User: Which surface of the target, a GIY-YIG nuclease family protein from Thiolapillus sp., does this nanobody cover?

Target: MSLLYHPSTIRVRKIILSNWSLLQARTEVAKIFSRPPLIAYKRDTNIRDMLVRSKLRQPATRTPGTTPCNQEKCKTCPFICTNVSIKGPKSKMNITKQFNCQTYNIVYVIHCTKCAKLYIGETGRTLDTRFKEHLADIKHHRDKPVANHFNQAGHSIHNIRVKGLWLLFTDNASDRKDMESHLIDKLGSRRPGGINENYCFTVLSS

Starting nanobody: QVQLVESGGGLVQAEGSLRLSCLVSGDISPLYVLGWYRQAPGKQREFVARIFETGATKYADSVRGRFTISKDNSKKTLYLQMGSLQPEDTAVYYCRLDSDGDYWGQGTQVTVSS

A model of the two together, with the target as the first chain:
Amino acid sequence: MSLLYHPSTIRVRKIILSNWSLLQARTEVAKIFSRPPLIAYKRDTNIRDMLVRSKLRQPATRTPGTTPCNQEKCKTCPFICTNVSIKGPKSKMNITKQFNCQTYNIVYVIHCTKCAKLYIGETGRTLDTRFKEHLADIKHHRDKPVANHFNQAGHSIHNIRVKGLWLLFTDNASDRKDMESHLIDKLGSRRPGGINENYCFTVLSS
Amino acid sequence: QVQLVESGGGLVQAEGSLRLSCLVSGDISPLYVLGWYRQAPGKQREFVARIFETGATKYADSVRGRFTISKDNSKKTLYLQMGSLQPEDTAVYYCRLDSDGDYWGQGTQVTVSS
Repeated sequence: MSLLYHPSTIRVRKIILSNWSLLQARTEVAKIFSRPPLIAYKRDTNIRDMLVRSKLRQPATRTPGTTPCNQEKCKTCPFICTNVSIKGPKSKMNITKQFNCQTYNIVYVIHCTKCAKLYIGETGRTLDTRFKEHLADIKHHRDKPVANHFNQAGHSIHNIRVKGLWLLFTDNASDRKDMESHLIDKLGSRRPGGINENYCFTVLSS
Repeated sequence: QVQLVESGGGLVQAEGSLRLSCLVSGDISPLYVLGWYRQAPGKQREFVARIFETGATKYADSVRGRFTISKDNSKKTLYLQMGSLQPEDTAVYYCRLDSDGDYWGQGTQVTVSS
């Protein structure tokens, strides 16, 4: 009889109500639906993209980090890591932006669950498109940093996890590469502490 | 609520100097990028300089060695020191913050006369 109030239910309700009033003040979606949309990336470019391209009928809780897109044929979903914390040899950071497998114009990280090493990369295409290229490189034993790491003894495709790090609002490869370089430096993902190659002369790659 | 307010623009002779300021108000994430962009009449907005939360900087090739980006964390202010100004530097200069969202100032006019 006294189970009418559940602490987790109250906390979720407070989060939804505070975000709902912001969405109602700023979006036409509030006129069409009485509840927040399920695709809960907001702010600038990502909010516009989600409102235009994919509309879900259910309210969503906005959650930083990467979620599976749950599309029927997505091969990237099983590798998604939803944890918003990332630790490298040099520092730790929290992920504050939202991603899924179909997010594009991003900096992303591949994490090895066997040895905790990181690879940081960028793509102007979707996370899914770029990540499948890494999987193909592994399968075909191509001479690439990610493939070389996961094809070594004691490693396998089961050790791969991927998530977004930073979403760019400009469609500019220079901005994306500058952020990639910054995050590589910040987290320390270059060899030998990580999987990324060094900048100069590729001297340490062999 | 994040707001960006630029100041310091104006008219200056070629080879002169200006210092632009951008006051950042509101709460921002520990990870961010602050930067300057510019737009000349009839052209697309272009990157000038950026500074990361760590203090690391990047510059467009056209301004490297002439412009210096900096920040003062205690004053929440971004700066652009512009030296050796040329007529080609004439533009509206915008302050930008990439943080939890993408924020832009309203811009400040810089005019370099020959």

Model: It covers a target helix bearing Asp175, Asp178, Met179, His182 and Lys186, plus nearby strands and loops with Met93, Lys97, Trp166 and Phe169. Numbering is sequential along each chain, not by an antibody scheme. Every structure and effect on binding here comes from computation, not experiment.

User: With that nanobody as the template, what does threonine in place of Arg96, in CDR3, do?

Model: Predicted binding is essentially unchanged, so the template stays. The salt bridge to target Asp175 disappears and the binder adopts another pose, suggesting that this bridge is dispensable.

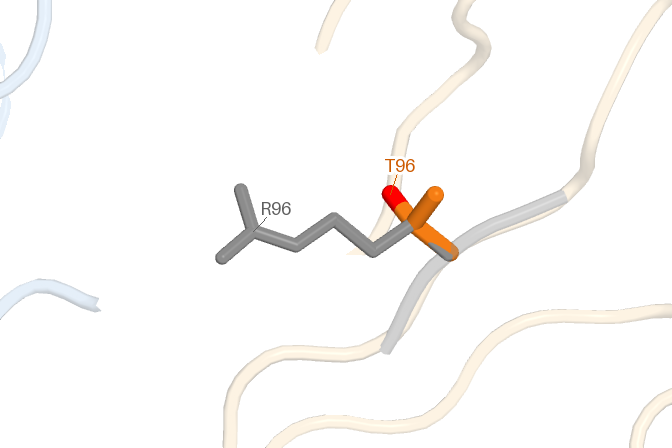
Threonine in place of Arg96, with old side chain gray, new orange, and no target residue (otherwise blue) near enough to draw. Each close-up shows one of several predicted models, with close polar atoms joined by dashes; the text counts only contacts that most of the models share.

User: And lysine in place of Leu31, in CDR1?

Model: The candidate ranks lower. Lysine still lies against target Met93 and Trp166, in a different pose, but its charge probably suits those greasy side chains poorly.

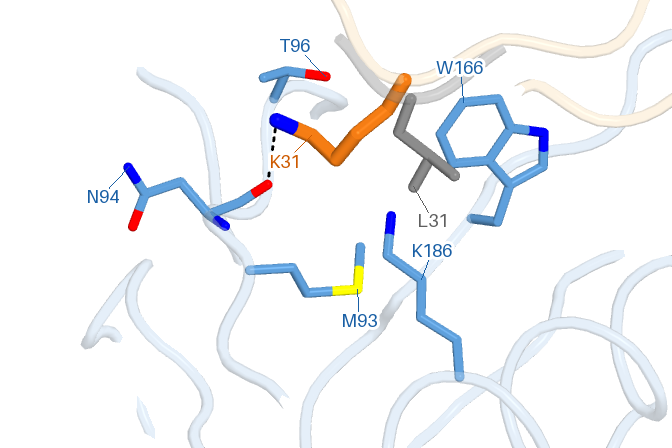
Lysine in place of Leu31, near target Met93 and Trp166.

User: Asparagine in place of Thr54, in CDR2, with phenylalanine in place of Asp98, in CDR3?

Model: Predicted affinity falls sharply. In a new pose, asparagine only grazes target His182, where threonine nestled. Phenylalanine meets target Leu168 but forfeits aspartate's salt bridge to Lys97 and hydrogen bond to Trp166. Either mutation could be responsible.

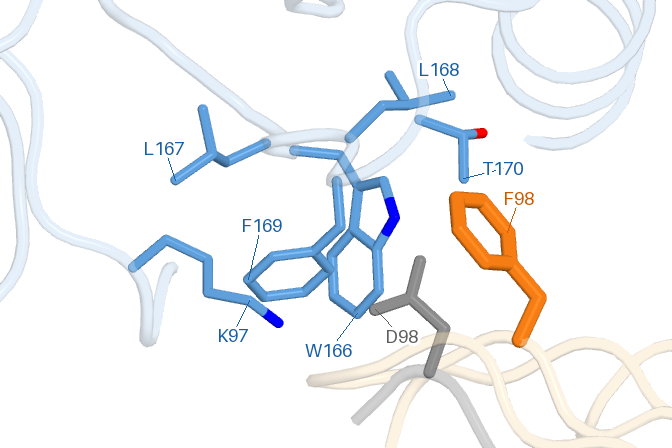
Phenylalanine in place of Asp98, near target Lys97, Trp166 and Leu168.

User: Aspartate in place of Pro30, in CDR1, with glutamate in place of Asp102, in CDR3?

Model: Predicted binding is improved, and this becomes the template. Position 30 makes no lasting contact either way, and glutamate rests against target Phe169 as aspartate did. The pose changes, but these contacts don't explain the gain.

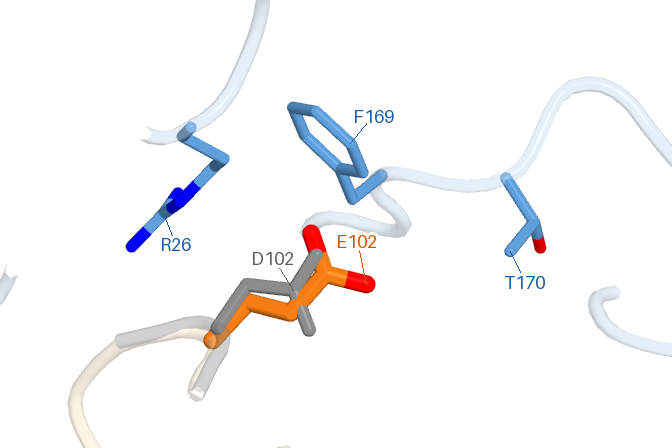
Glutamate in place of Asp102, near target Phe169 and Thr170.

User: Glutamate in place of Phe52, in CDR2, with threonine in place of Ser99, in CDR3?

Model: This ranks far lower, and no reliable pose emerges. The template's phenylalanine lies across target Asp178, Met179 and His182, while its serine merely brushes the target. An acid beside Asp178 may be repelled, though neither mutation is isolated.

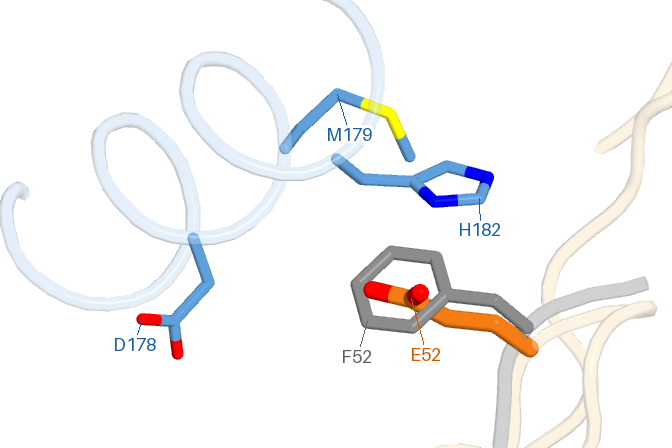
Glutamate in place of Phe52, with target Asp178, Met179 and His182.

User: Arginine in place of Leu31?

Model: Predicted affinity is much lower. Arginine keeps target Met93 and Trp166 and hydrogen-bonds to the Asn94 backbone, but loses leucine's contact with Leu183. As with lysine, this hydrophobic patch seems to disfavor positive charge.

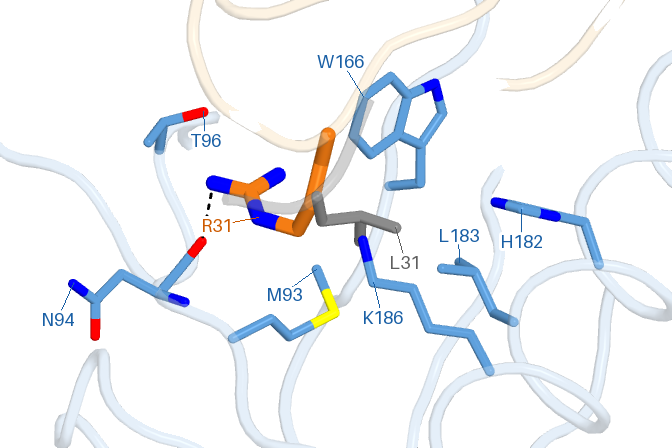
Arginine in place of Leu31, near target Met93, Asn94, Trp166 and Leu183.

User: Methionine in place of Tyr32, in CDR1, with tryptophan in place of Arg96?

Model: Predicted binding is reduced. Methionine skims target Trp166 as tyrosine did, while tryptophan loses arginine's faint contact with target Phe169 and Thr170. The pose moves, but such marginal contacts explain little.

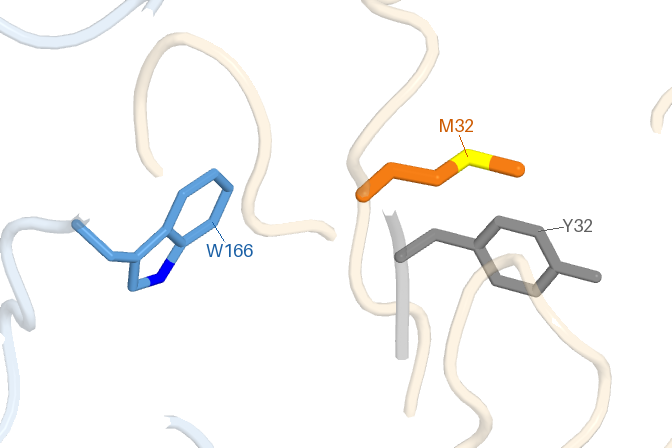
Methionine in place of Tyr32, beside target Trp166.

User: Arginine in place of Tyr59, in CDR2, with leucine in place of Ser99?

Model: Predicted affinity is about the same, and neither is kept. Position 59 stays off the target, while leucine's backbone hydrogen-bonds to target Thr96. Binder Leu31 and Val33 settle against target Met179 as binder Arg50 loses its packing against Asp175, so gains and losses may cancel.

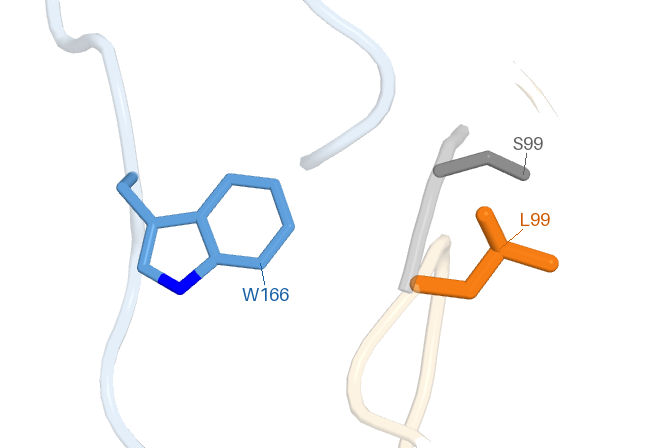
Leucine in place of Ser99, near target Trp166.

User: Alanine in place of Arg96, with aspartate in place of Ser99?

Model: The candidate ranks far lower. Both positions lose their light touches, on target Phe169 and Thr170 and on Thr96, Lys97 and Trp166 respectively. The binder docks differently, but those small losses hardly explain the drop.

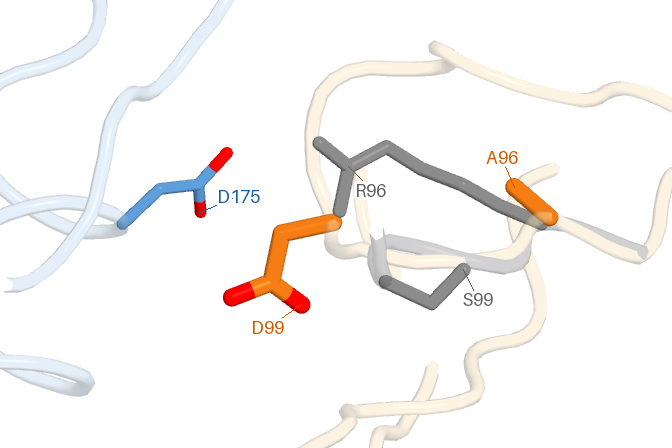
Alanine in place of Arg96 and aspartate in place of Ser99, with target Asp175.

User: Isoleucine in place of Val33, in CDR1, with leucine in place of Tyr103, in CDR3?

Model: Predicted affinity decreases. The larger isoleucine presses more fully against target Met179, and position 103 has no stable contact before or after. The contacts leave the cause unclear.

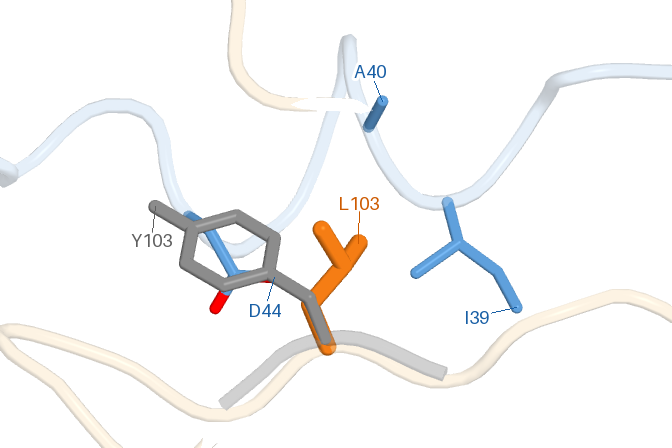
Leucine in place of Tyr103, with target Ile39, Ala40 and Asp44.

User: Aspartate in place of Tyr59, with glutamate in place of Asp98?

Model: Predicted affinity increases, and both enter the template. Glutamate gives up the salt bridge to target Lys97, keeps the hydrogen bond to Trp166, and reaches Phe169, touching it and hydrogen-bonding to its backbone. The extra length may help, although Asp59, which is out of contact, could contribute.

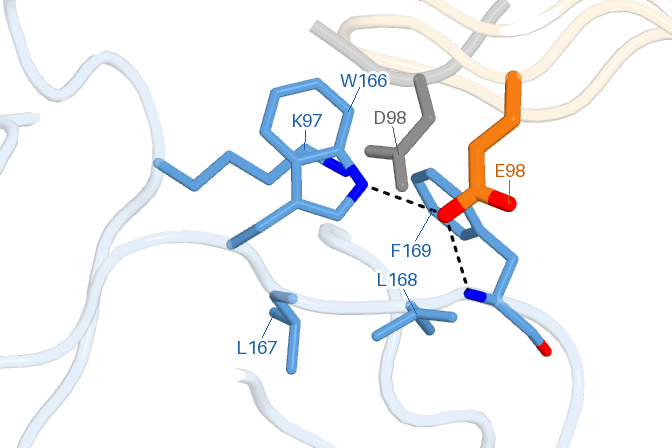
Glutamate in place of Asp98, near target Lys97, Trp166 and Phe169.

User: Lysine in place of Phe52?

Model: Predicted binding is greatly reduced. Lysine forms a salt bridge with target Asp178 but leaves Met179, and binder Arg50 and Lys58 lose their bridges to Asp175 and Asp178. The new charge pair apparently cannot replace the ring's broad contact.

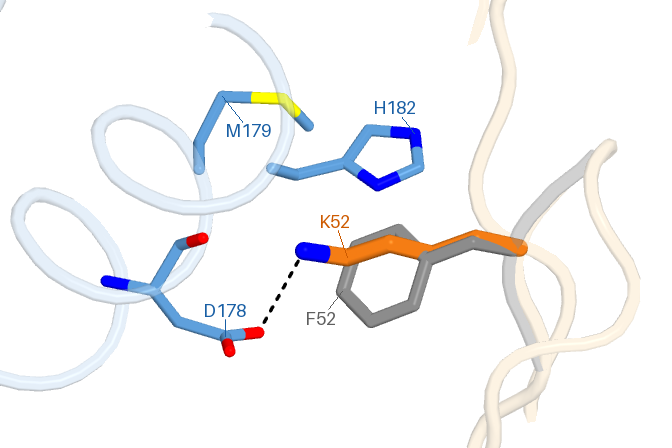
Lysine in place of Phe52, near target Asp178, Met179 and His182.

User: Tyrosine in place of Lys58, in CDR2, with arginine in place of Glu98?

Model: It ranks much lower, with no dependable pose. The mutations remove the lysine that pairs with target Asp178 and the glutamate that accepts hydrogen bonds from target Trp166 and Phe169. Either loss might matter.

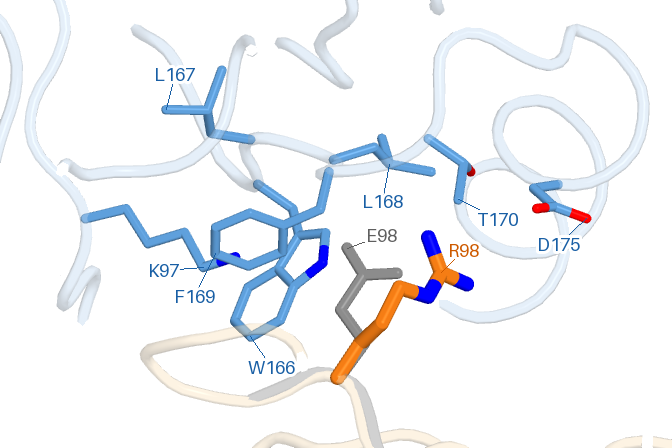
Arginine in place of Glu98, with target Lys97, Trp166 and Phe169.

User: Isoleucine in place of Phe52, with glutamate in place of Ser99?

Model: Predicted affinity drops steeply. Isoleucine retains only target His182, and position 99's backbone hydrogen bond moves from target Lys97 to Thr96. Binder Lys58 replaces Arg50 as the salt bridge partner of target Asp175. Losing the ring is a plausible cause, but it isn't isolated.

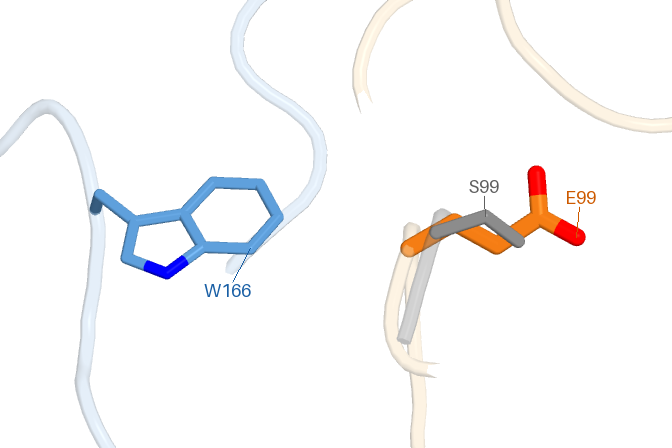
Glutamate in place of Ser99, near target Trp166.

User: Aspartate in place of Glu98, with valine in place of Glu102?

Model: This ranks lower. Aspartate regains the salt bridge to target Lys97 but no longer reaches Phe169, which valine still touches. That fits a preference for the longer acid at 98, though valine may share the blame.

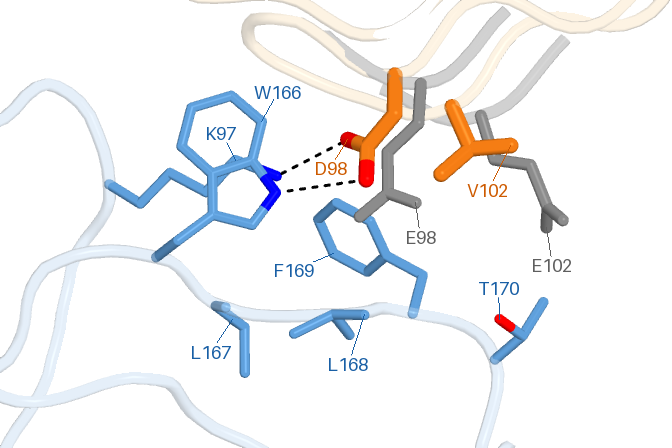
Aspartate in place of Glu98 and valine in place of Glu102, near target Lys97, Trp166 and Phe169.

User: Serine in place of Gly101, in CDR3?

Model: Predicted affinity is higher, making this the template. Serine only brushes target Phe169, as glycine did, but the pose shifts: binder Phe52 meets target Leu204, binder Thr57 forms a backbone-to-backbone hydrogen bond with target Ser205, and binder Lys58 leans against target Asp178. Serine may act indirectly, by restraining the loop.

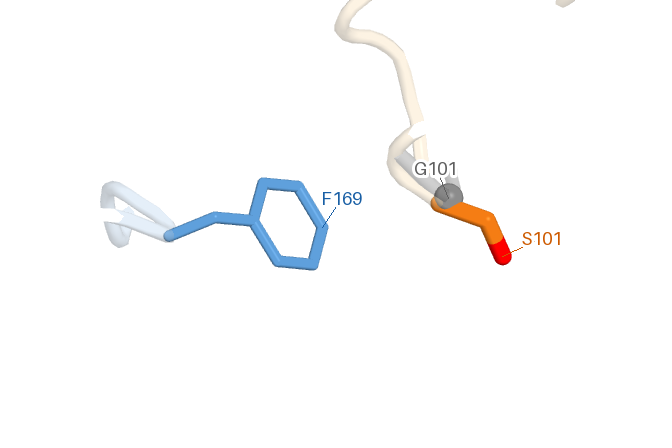
Serine in place of Gly101, beside target Phe169.

User: Leucine in place of Phe52?

Model: Predicted binding is reduced substantially. In a different pose, leucine keeps target His182 but loses Asp178, Met179 and Leu204. Hydrophobicity alone seems insufficient without the broad, flat ring.

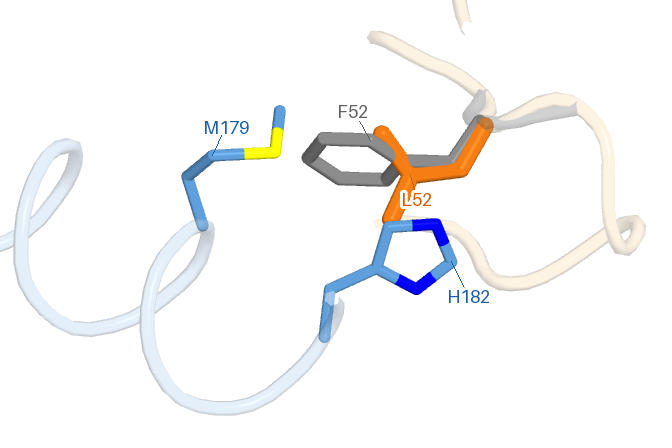
Leucine in place of Phe52, near target Met179 and His182.

User: Phenylalanine in place of Thr54, with tyrosine in place of Asp100, in CDR3?

Model: The candidate ranks far lower. Phenylalanine still touches target His182, but tyrosine loses aspartate's hydrogen bond to target Thr96. The binder's Phe52 and Thr57 also release target Leu204 and Ser205, perhaps because the added bulk displaces the binder.

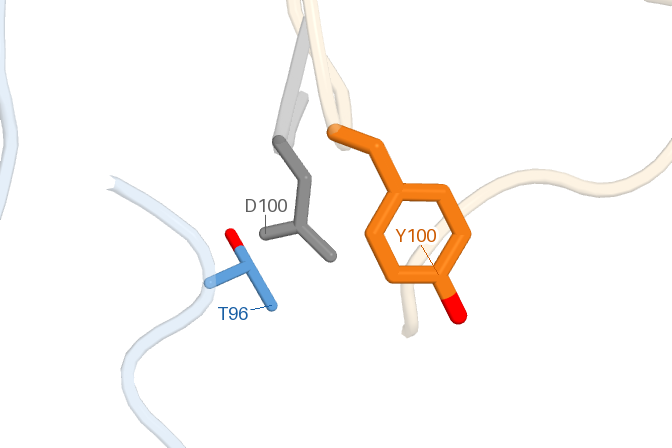
Tyrosine in place of Asp100, near target Thr96.

User: Which design ranks highest overall, and what does this target want?

Model: The template carrying Asp30, Asp59, Glu98, Ser101 and Glu102 ranks far above the start, with a confidently predicted interface.

Final nanobody: QVQLVESGGGLVQAEGSLRLSCLVSGDISDLYVLGWYRQAPGKQREFVARIFETGATKDADSVRGRFTISKDNSKKTLYLQMGSLQPEDTAVYYCRLESDSEYWGQGTQVTVSS

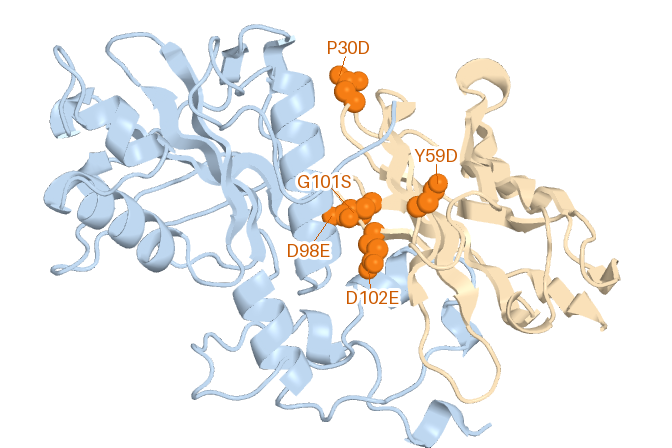
The final complex, target pale blue and binder pale orange, with mutated side chains as orange spheres.

The predictions favor an aromatic ring at binder position 52, spanning target Asp178, Met179, His182 and Leu204, and hydrophobic Leu31 against target Trp166 and Leu183. Charges complement the target helix: binder Arg50 and Lys58 face its aspartates, and binder Glu53 pairs with its Lys186, though none is mutated alone.

In CDR3, they favor serine at 101 and, on evidence from paired mutations, glutamates at 98 and 102 by target Phe169 and aspartate at 100 for target Thr96. They argue against positive charge at 31, replacing Phe52 and, less certainly, replacing Thr54 or putting an acid at 99. A new salt bridge or hydrogen bond does not by itself mean better predicted binding.